# Mutations in a nanobody designed against a PqqD family protein

The target was a PqqD family protein from a Bdellovibrionales bacterium.

Target sequence: MWKQHKDVVTQENKEGAFLLHMQTGVYFGLDEVGKIIWSQLKNSCNTKDIYEFIASSYNIPIHQAKSDTLEFIQHLQENELIVEEL

Starting nanobody sequence: QVQLQESGGGLVQAGGSLRLTCALSERSSSIIVLGWFRQPPGKEREFVASLLLSDGVTHYTDSVKGRFTISRDNAENTLYLQMNSLKTEDTAVYYCAAWRERSGTGLFTVDYWGQGTQVTVSS

The site on the target comprised strands bearing Gln11, Phe18, Leu20 and Gly25 to Leu30, neighbouring loops, and a helical stretch including His75 and Asn79. Numbering ran sequentially along each chain, without an antibody scheme. All structures were predicted, and the outcomes were computed from them rather than measured. The starting nanobody had no reliable placement on the target.

## Gly50, Gln101 and Phe107

Glycine in place of Ser50 in CDR2, with glutamine in place of Glu101 and phenylalanine in place of Leu107 in CDR3, weakened the modelled interaction relative to the start. Neither design docked convincingly, so contacts could not explain the difference.

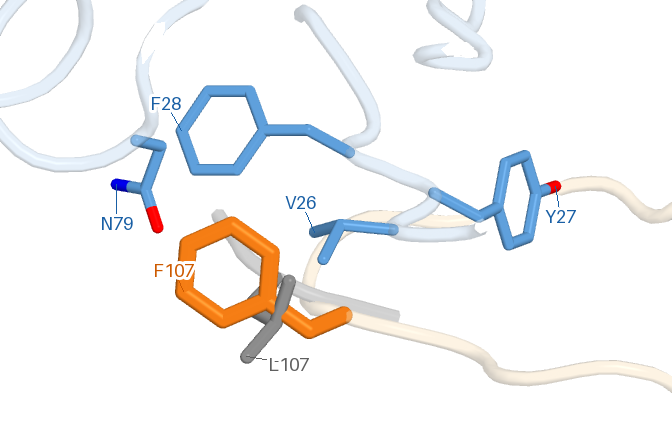
Phenylalanine in place of Leu107, with the old side chain gray, the new one orange and target Val26, Tyr27, Phe28 and Asn79 blue. Here and below, any dashes link polar atoms that lie close in one sampled model; the description keeps to bonds found in a majority of the models.

## Gln99, Ile105 and Gln108

With glutamine in place of both Trp99 and Phe108 and isoleucine in place of Thr105, all in CDR3, the modelled interaction became weaker. The pose remained uncertain, leaving the cause unclear, and the starting design was retained.

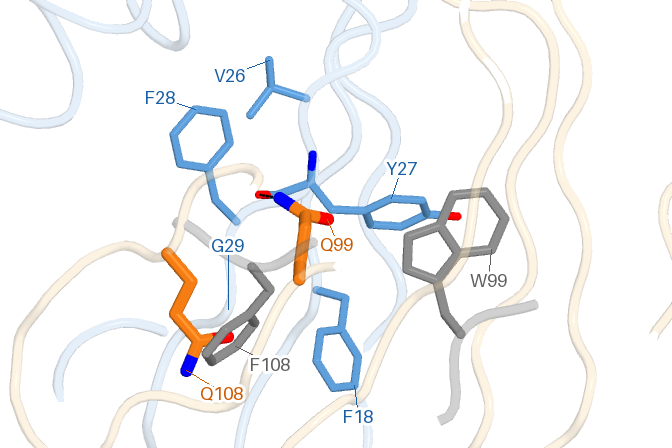
Glutamine in place of Trp99 and Phe108, with target Phe18, Tyr27 and Phe28.

## Ser57, Tyr99 and Lys107

Serine in place of Val57 in CDR2, tyrosine in place of Trp99 and lysine in place of Leu107 strengthened the modelled interaction. A defined pose emerged, in which Tyr99 hydrogen-bonded to the backbone of target Gly25 and rested against target Tyr27. Lys107 lay against target Val26, while Ser57 had no consistent partner. Tyrosine's combination of ring and hydroxyl may have suited this strand, but no mutation could be credited alone. All three were carried forward.

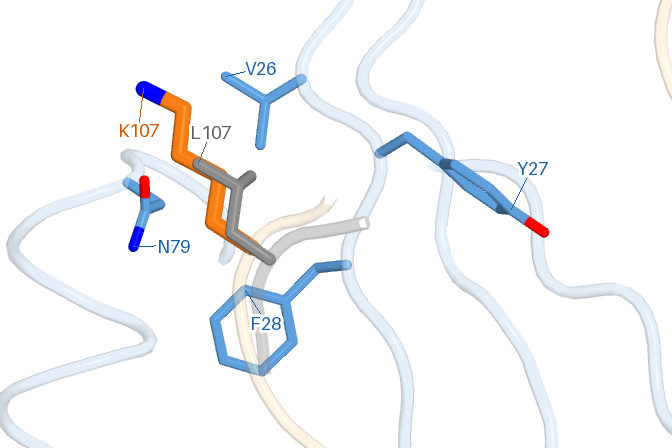
Lysine in place of Leu107, with target Val26, Phe28 and Asn79.

## Leu50, Asn52 and Phe104

Leucine in place of Ser50, asparagine in place of Leu52 and phenylalanine in place of Gly104 made the modelled interaction far weaker than in the best design so far. Leu52 in CDR2 had packed against target Gln11, while Ser50 had grazed target Leu20 and Gly104 in CDR3 had brushed target Gly29 and Leu30. The variant lacked a reliable pose, perhaps through added bulk or lost packing.

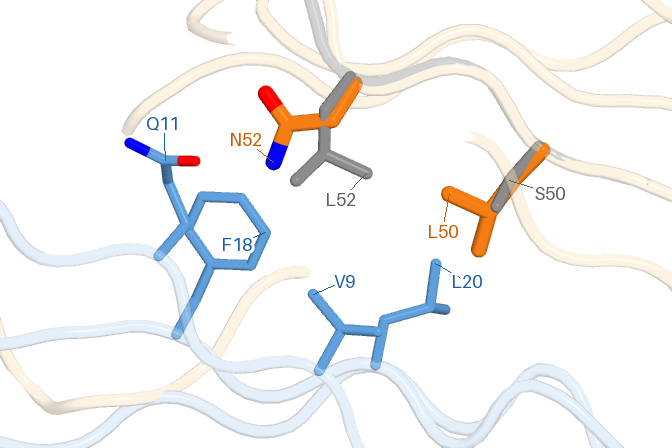
Leucine in place of Ser50 and asparagine in place of Leu52, overlaid on the earlier pose with target Gln11, Phe18 and Leu20.

## Ser105 and Phe106

With serine in place of Thr105 and phenylalanine in place of Gly106 in CDR3, the modelled interaction grew stronger. Ser105 gave up threonine's contacts with target Leu30 and Asp31. Phe106 kept the main-chain hydrogen bond to target Gly29 and added packing against target Phe28, Leu30 and His75, plausibly covering a largely nonpolar patch that glycine could not.

The pose also shifted. Framework Phe47 met target Leu20, and Ser50 gained packing and a hydrogen bond with target Tyr27. Binder Ile32 left target Phe18, and binder Ser54 and Thr61 lost hydrogen bonds to target Gln11 and Gln23, respectively. Both mutations were kept.

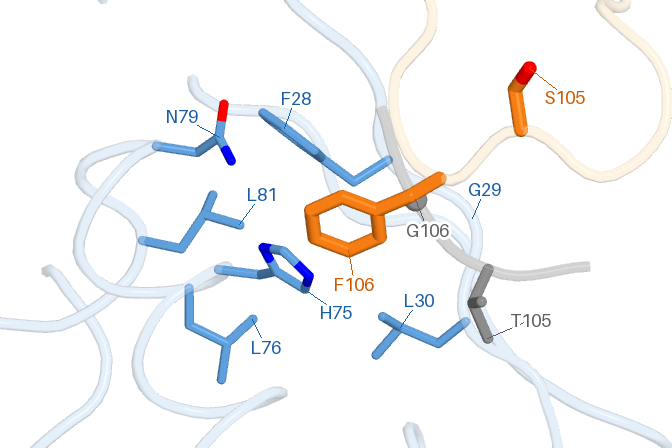
Serine in place of Thr105 and phenylalanine in place of Gly106, with target Phe28, Leu30 and His75.

## Met106

Methionine in place of Phe106 greatly weakened the modelled interaction. It preserved the backbone bond to target Gly29 and the packing against target Phe28 and Leu30, but touched target Phe72 instead of His75. Hydrophobicity alone therefore seemed insufficient, and a rigid ring probably fitted better than a flexible chain.

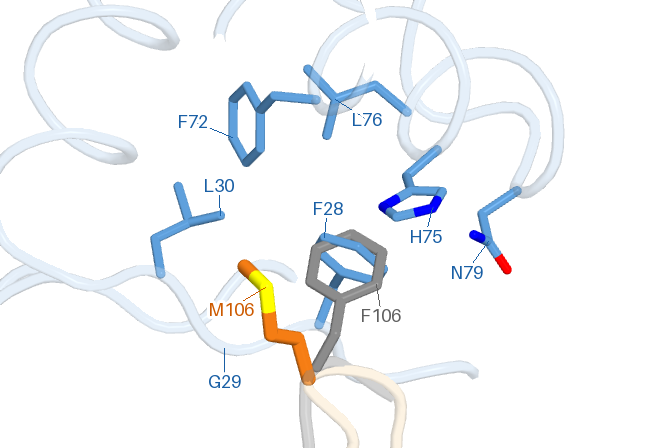
Methionine in place of Phe106, with target Phe28, Leu30, Phe72 and His75.

## Thr52

Threonine in place of Leu52 left the modelled interaction much weaker. Leucine had lain against target Gln11 and Phe18, whereas threonine made no lasting contact, probably because it was too short. Binder Ser57 also lost its packing against target Gln11, although binder Val33 gained contact with target Phe18.

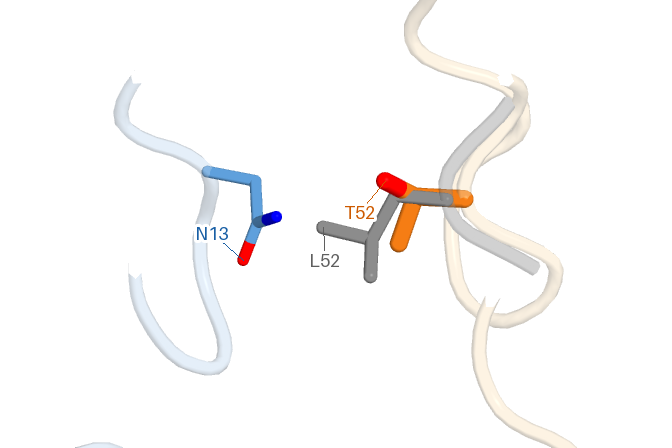
Threonine in place of Leu52, with the old binder overlaid on the new pose and target Asn13 drawn.

## Ile55 and Phe107

Isoleucine in place of Asp55 in CDR2 and phenylalanine in place of Lys107 sharply weakened the modelled interaction. Asp55 had hydrogen-bonded to target Gln11, and Lys107 to target Asn79 while lying along target Val26 and Phe28. Neither new side chain could supply such bonds, which may explain why the pose became uncertain.

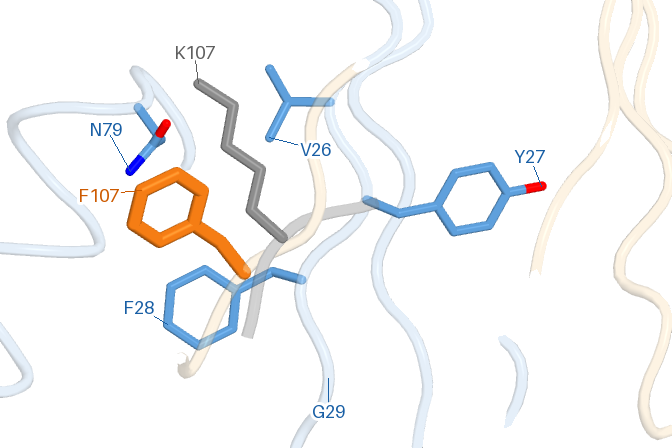
Phenylalanine in place of Lys107, with target Val26, Phe28 and Asn79.

## Ser107

With serine in place of Lys107, the modelled interaction was far weaker, and no dependable pose remained. Although polar, serine presumably lacked the length to cover target Val26 and Phe28 or reach target Asn79.

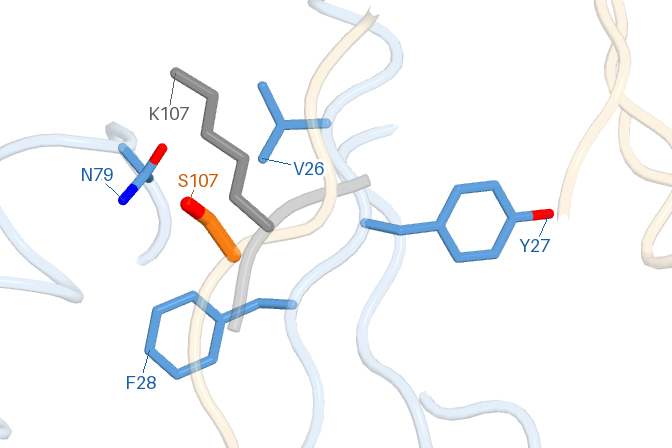
Serine in place of Lys107, with target Val26, Phe28 and Asn79.

## Tyr108 and Pro110

Tyrosine in place of Phe108 and proline in place of Val110 in CDR3 gave a stronger modelled interaction. Tyr108 retained the backbone hydrogen bond and packing with target Tyr27, and contacted target Phe18 instead of Phe28. Binder Tyr99 stopped packing against target Gly25. Neither residue at position 110 touched the target consistently, though proline may have stiffened the loop. Both mutations entered the best design so far, their separate effects unresolved.

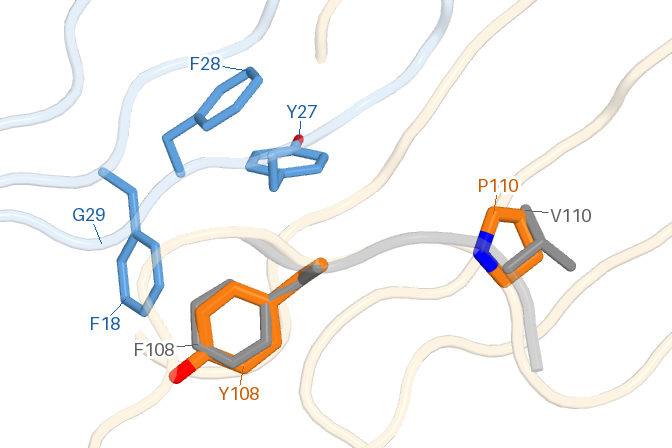
Tyrosine in place of Phe108 and proline in place of Val110, with target Phe18, Tyr27 and Phe28.

## Ile50

Isoleucine in place of Ser50 made the modelled interaction much weaker. Serine had sat against target Tyr27 and hydrogen-bonded to it, whereas this variant could not be placed reliably. The branched side chain lacked a hydroxyl and may have crowded the target's ring.

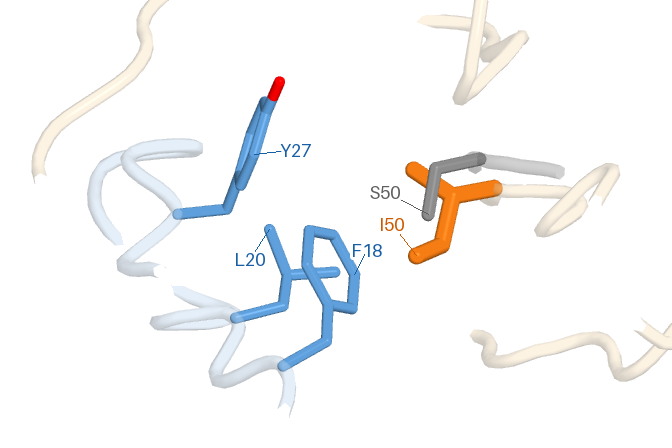
Isoleucine in place of Ser50, with target Phe18, Leu20 and Tyr27.

## His106, Trp107 and Met108

Histidine in place of Phe106, tryptophan in place of Lys107 and methionine in place of Tyr108 weakened the modelled interaction greatly. His106 only skimmed target Tyr27 to Gly29, losing phenylalanine's packing and backbone bond. Trp107 lay against target Phe28 and Asn79 but left Val26, while Met108 kept tyrosine's contacts. Binder Leu52, Ser57 and Thr109 lost packing against target Phe18, Gln11 and Val26, respectively. The more polar ring at 106 was a plausible cause, but was not tested alone.

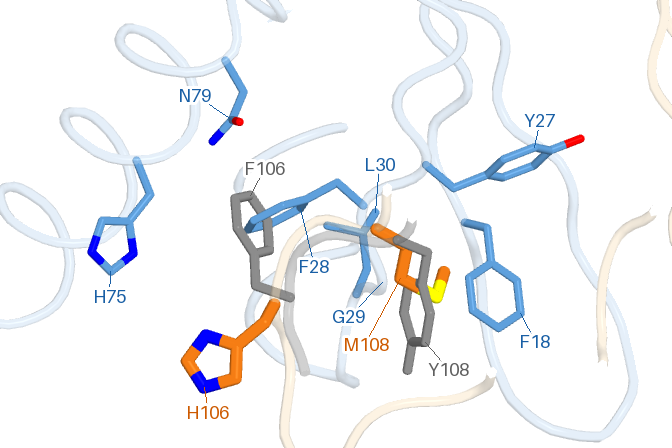
Histidine in place of Phe106 and methionine in place of Tyr108, with target Tyr27, Phe28, Leu30 and His75.

## Arg50, Ser55 and Arg99

With arginine in place of both Ser50 and Tyr99 and serine in place of Asp55, the modelled interaction became far weaker. Ser50, Asp55 and Tyr99 had hydrogen-bonded to target Tyr27, Gln11 and Gly25, respectively. No convincing pose survived, possibly because long, charged side chains fitted poorly around target Tyr27.

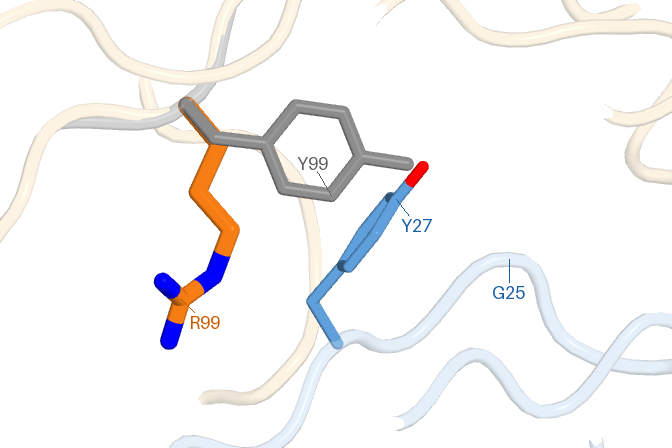
Arginine in place of Tyr99, overlaid on the earlier pose with target Gly25 and Tyr27.

## Pro33, Ile52 and Tyr59

Proline in place of Val33 in CDR1, with isoleucine in place of Leu52 and tyrosine in place of His59 in CDR2, produced a much weaker modelled interaction. Val33 had touched target Tyr27, and Leu52 target Gln11 and Phe18. His59 had covered target Val9 and Leu20 and hydrogen-bonded to Gln11. Altered side-chain shapes may have spoiled this fit, but the variant's pose was too uncertain to tell.

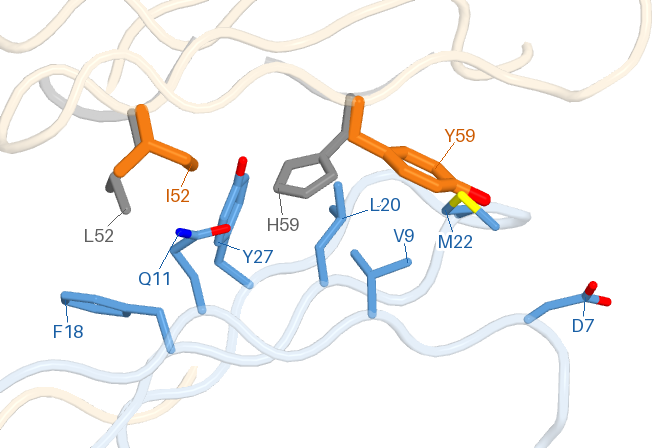
Isoleucine in place of Leu52 and tyrosine in place of His59, overlaid on the earlier pose with target Val9, Gln11, Phe18 and Leu20.

## Phe99 and Arg108

Phenylalanine in place of Tyr99 and arginine in place of Tyr108 severely weakened the modelled interaction and left the pose undefined. The pair removed the hydroxyl available to target Gly25 and the ring that had met target Phe18 and Tyr27. Either loss could have contributed.

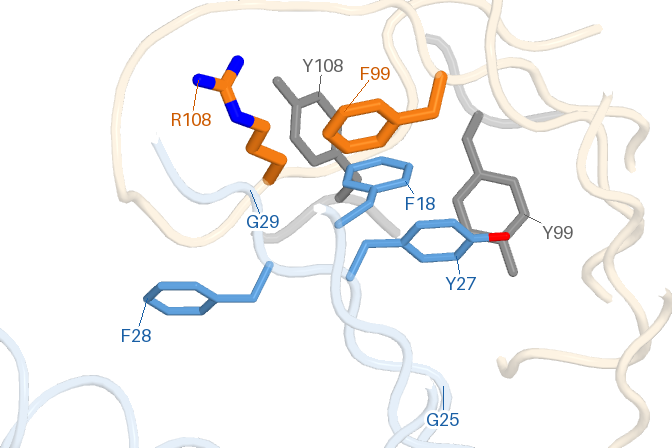
Phenylalanine in place of Tyr99 and arginine in place of Tyr108, with target Phe18, Gly25 and Tyr27.

## Leu32

Leucine in place of Ile32 in CDR1 strengthened the modelled interaction and was kept. Both isomers packed against target Phe18, a contact that had returned with Tyr108 and Pro110. Elsewhere, Lys107 regained its hydrogen bond to target Asn79, Tyr108 left target Phe18, and binder Asp62 no longer sat near the like-charged target Asp7. The benefit may thus have come from adjustments across the interface.

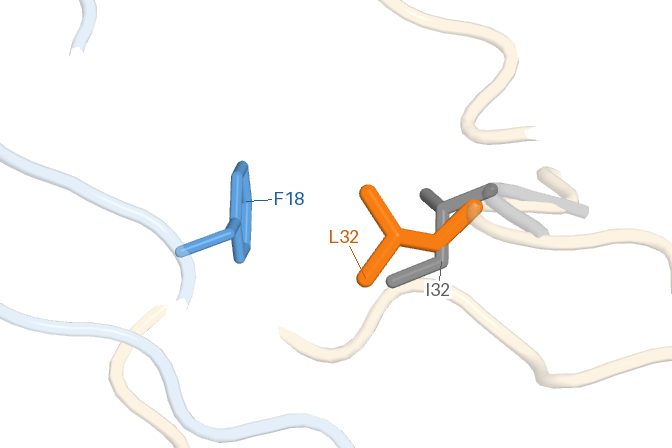
Leucine in place of Ile32, with target Phe18.

## Asn52 and Arg108

With asparagine in place of Leu52 and arginine in place of Tyr108, the modelled interaction was far weaker than in the best design so far. The variant had no trustworthy pose. Its more polar side chains probably could not replace the packing of Leu52 against target Gln11 and Phe18, or of Tyr108 against target Tyr27.

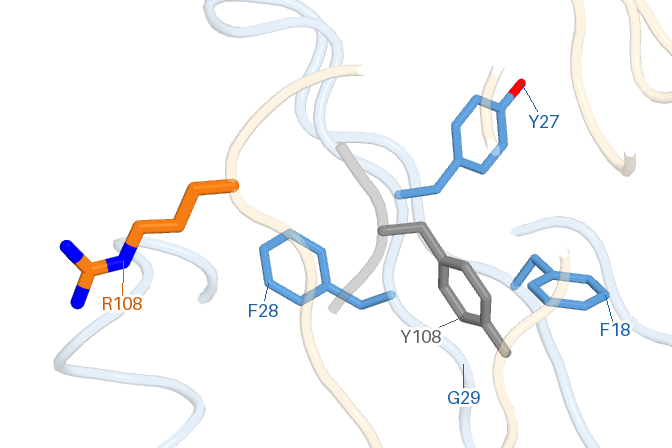
Arginine in place of Tyr108, overlaid on the earlier pose with target Phe18, Tyr27 and Phe28.

## The final design and the target's preferences

The best design overall carried Leu32, Ser57, Tyr99, Ser105, Phe106, Lys107, Tyr108 and Pro110. Its modelled interaction was far stronger than that of the start, and its interface was predicted with confidence.

Final sequence: QVQLQESGGGLVQAGGSLRLTCALSERSSSILVLGWFRQPPGKEREFVASLLLSDGSTHYTDSVKGRFTISRDNAENTLYLQMNSLKTEDTAVYYCAAYRERSGSFKYTPDYWGQGTQVTVSS

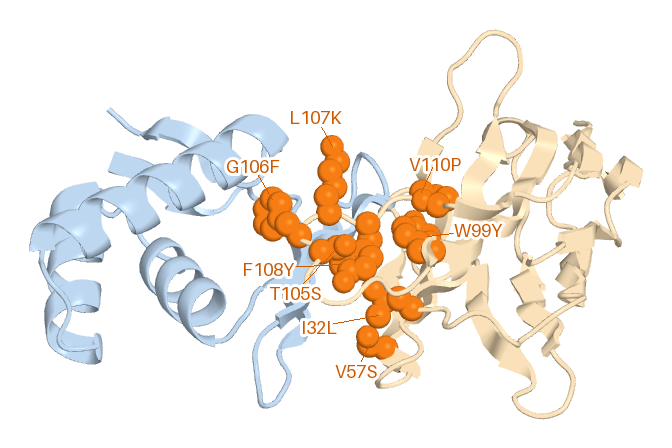
The final complex, with the target pale blue, the binder pale orange and side chains differing from the start as orange spheres.

The predictions favored a CDR3 running along the target's Gly25 to Leu30 strand, with the backbones of binder positions 106 and 108 bonded to target Gly29 and Tyr27. The preferred side chains were a nonpolar aromatic ring at 106, a long chain with a polar tip at 107, and tyrosines at 99 and 108, although neither tyrosine was tested alone.

Outside CDR3, they favored a small hydrogen-bonding residue at 50 beside target Tyr27 and leucines at 32 and 52 against target Phe18. Binder Asp55, Ser57 and His59 supplied hydrogen bonds to target Gln11, while framework Phe37 and Phe47 covered the region around target Gly25.

The clearest choices to avoid were isoleucine at 50, threonine at 52, methionine at 106 and serine at 107, each of which alone greatly weakened the modelled interaction. Arginine near target Tyr27 was also disfavored, though only ever tested alongside other mutations.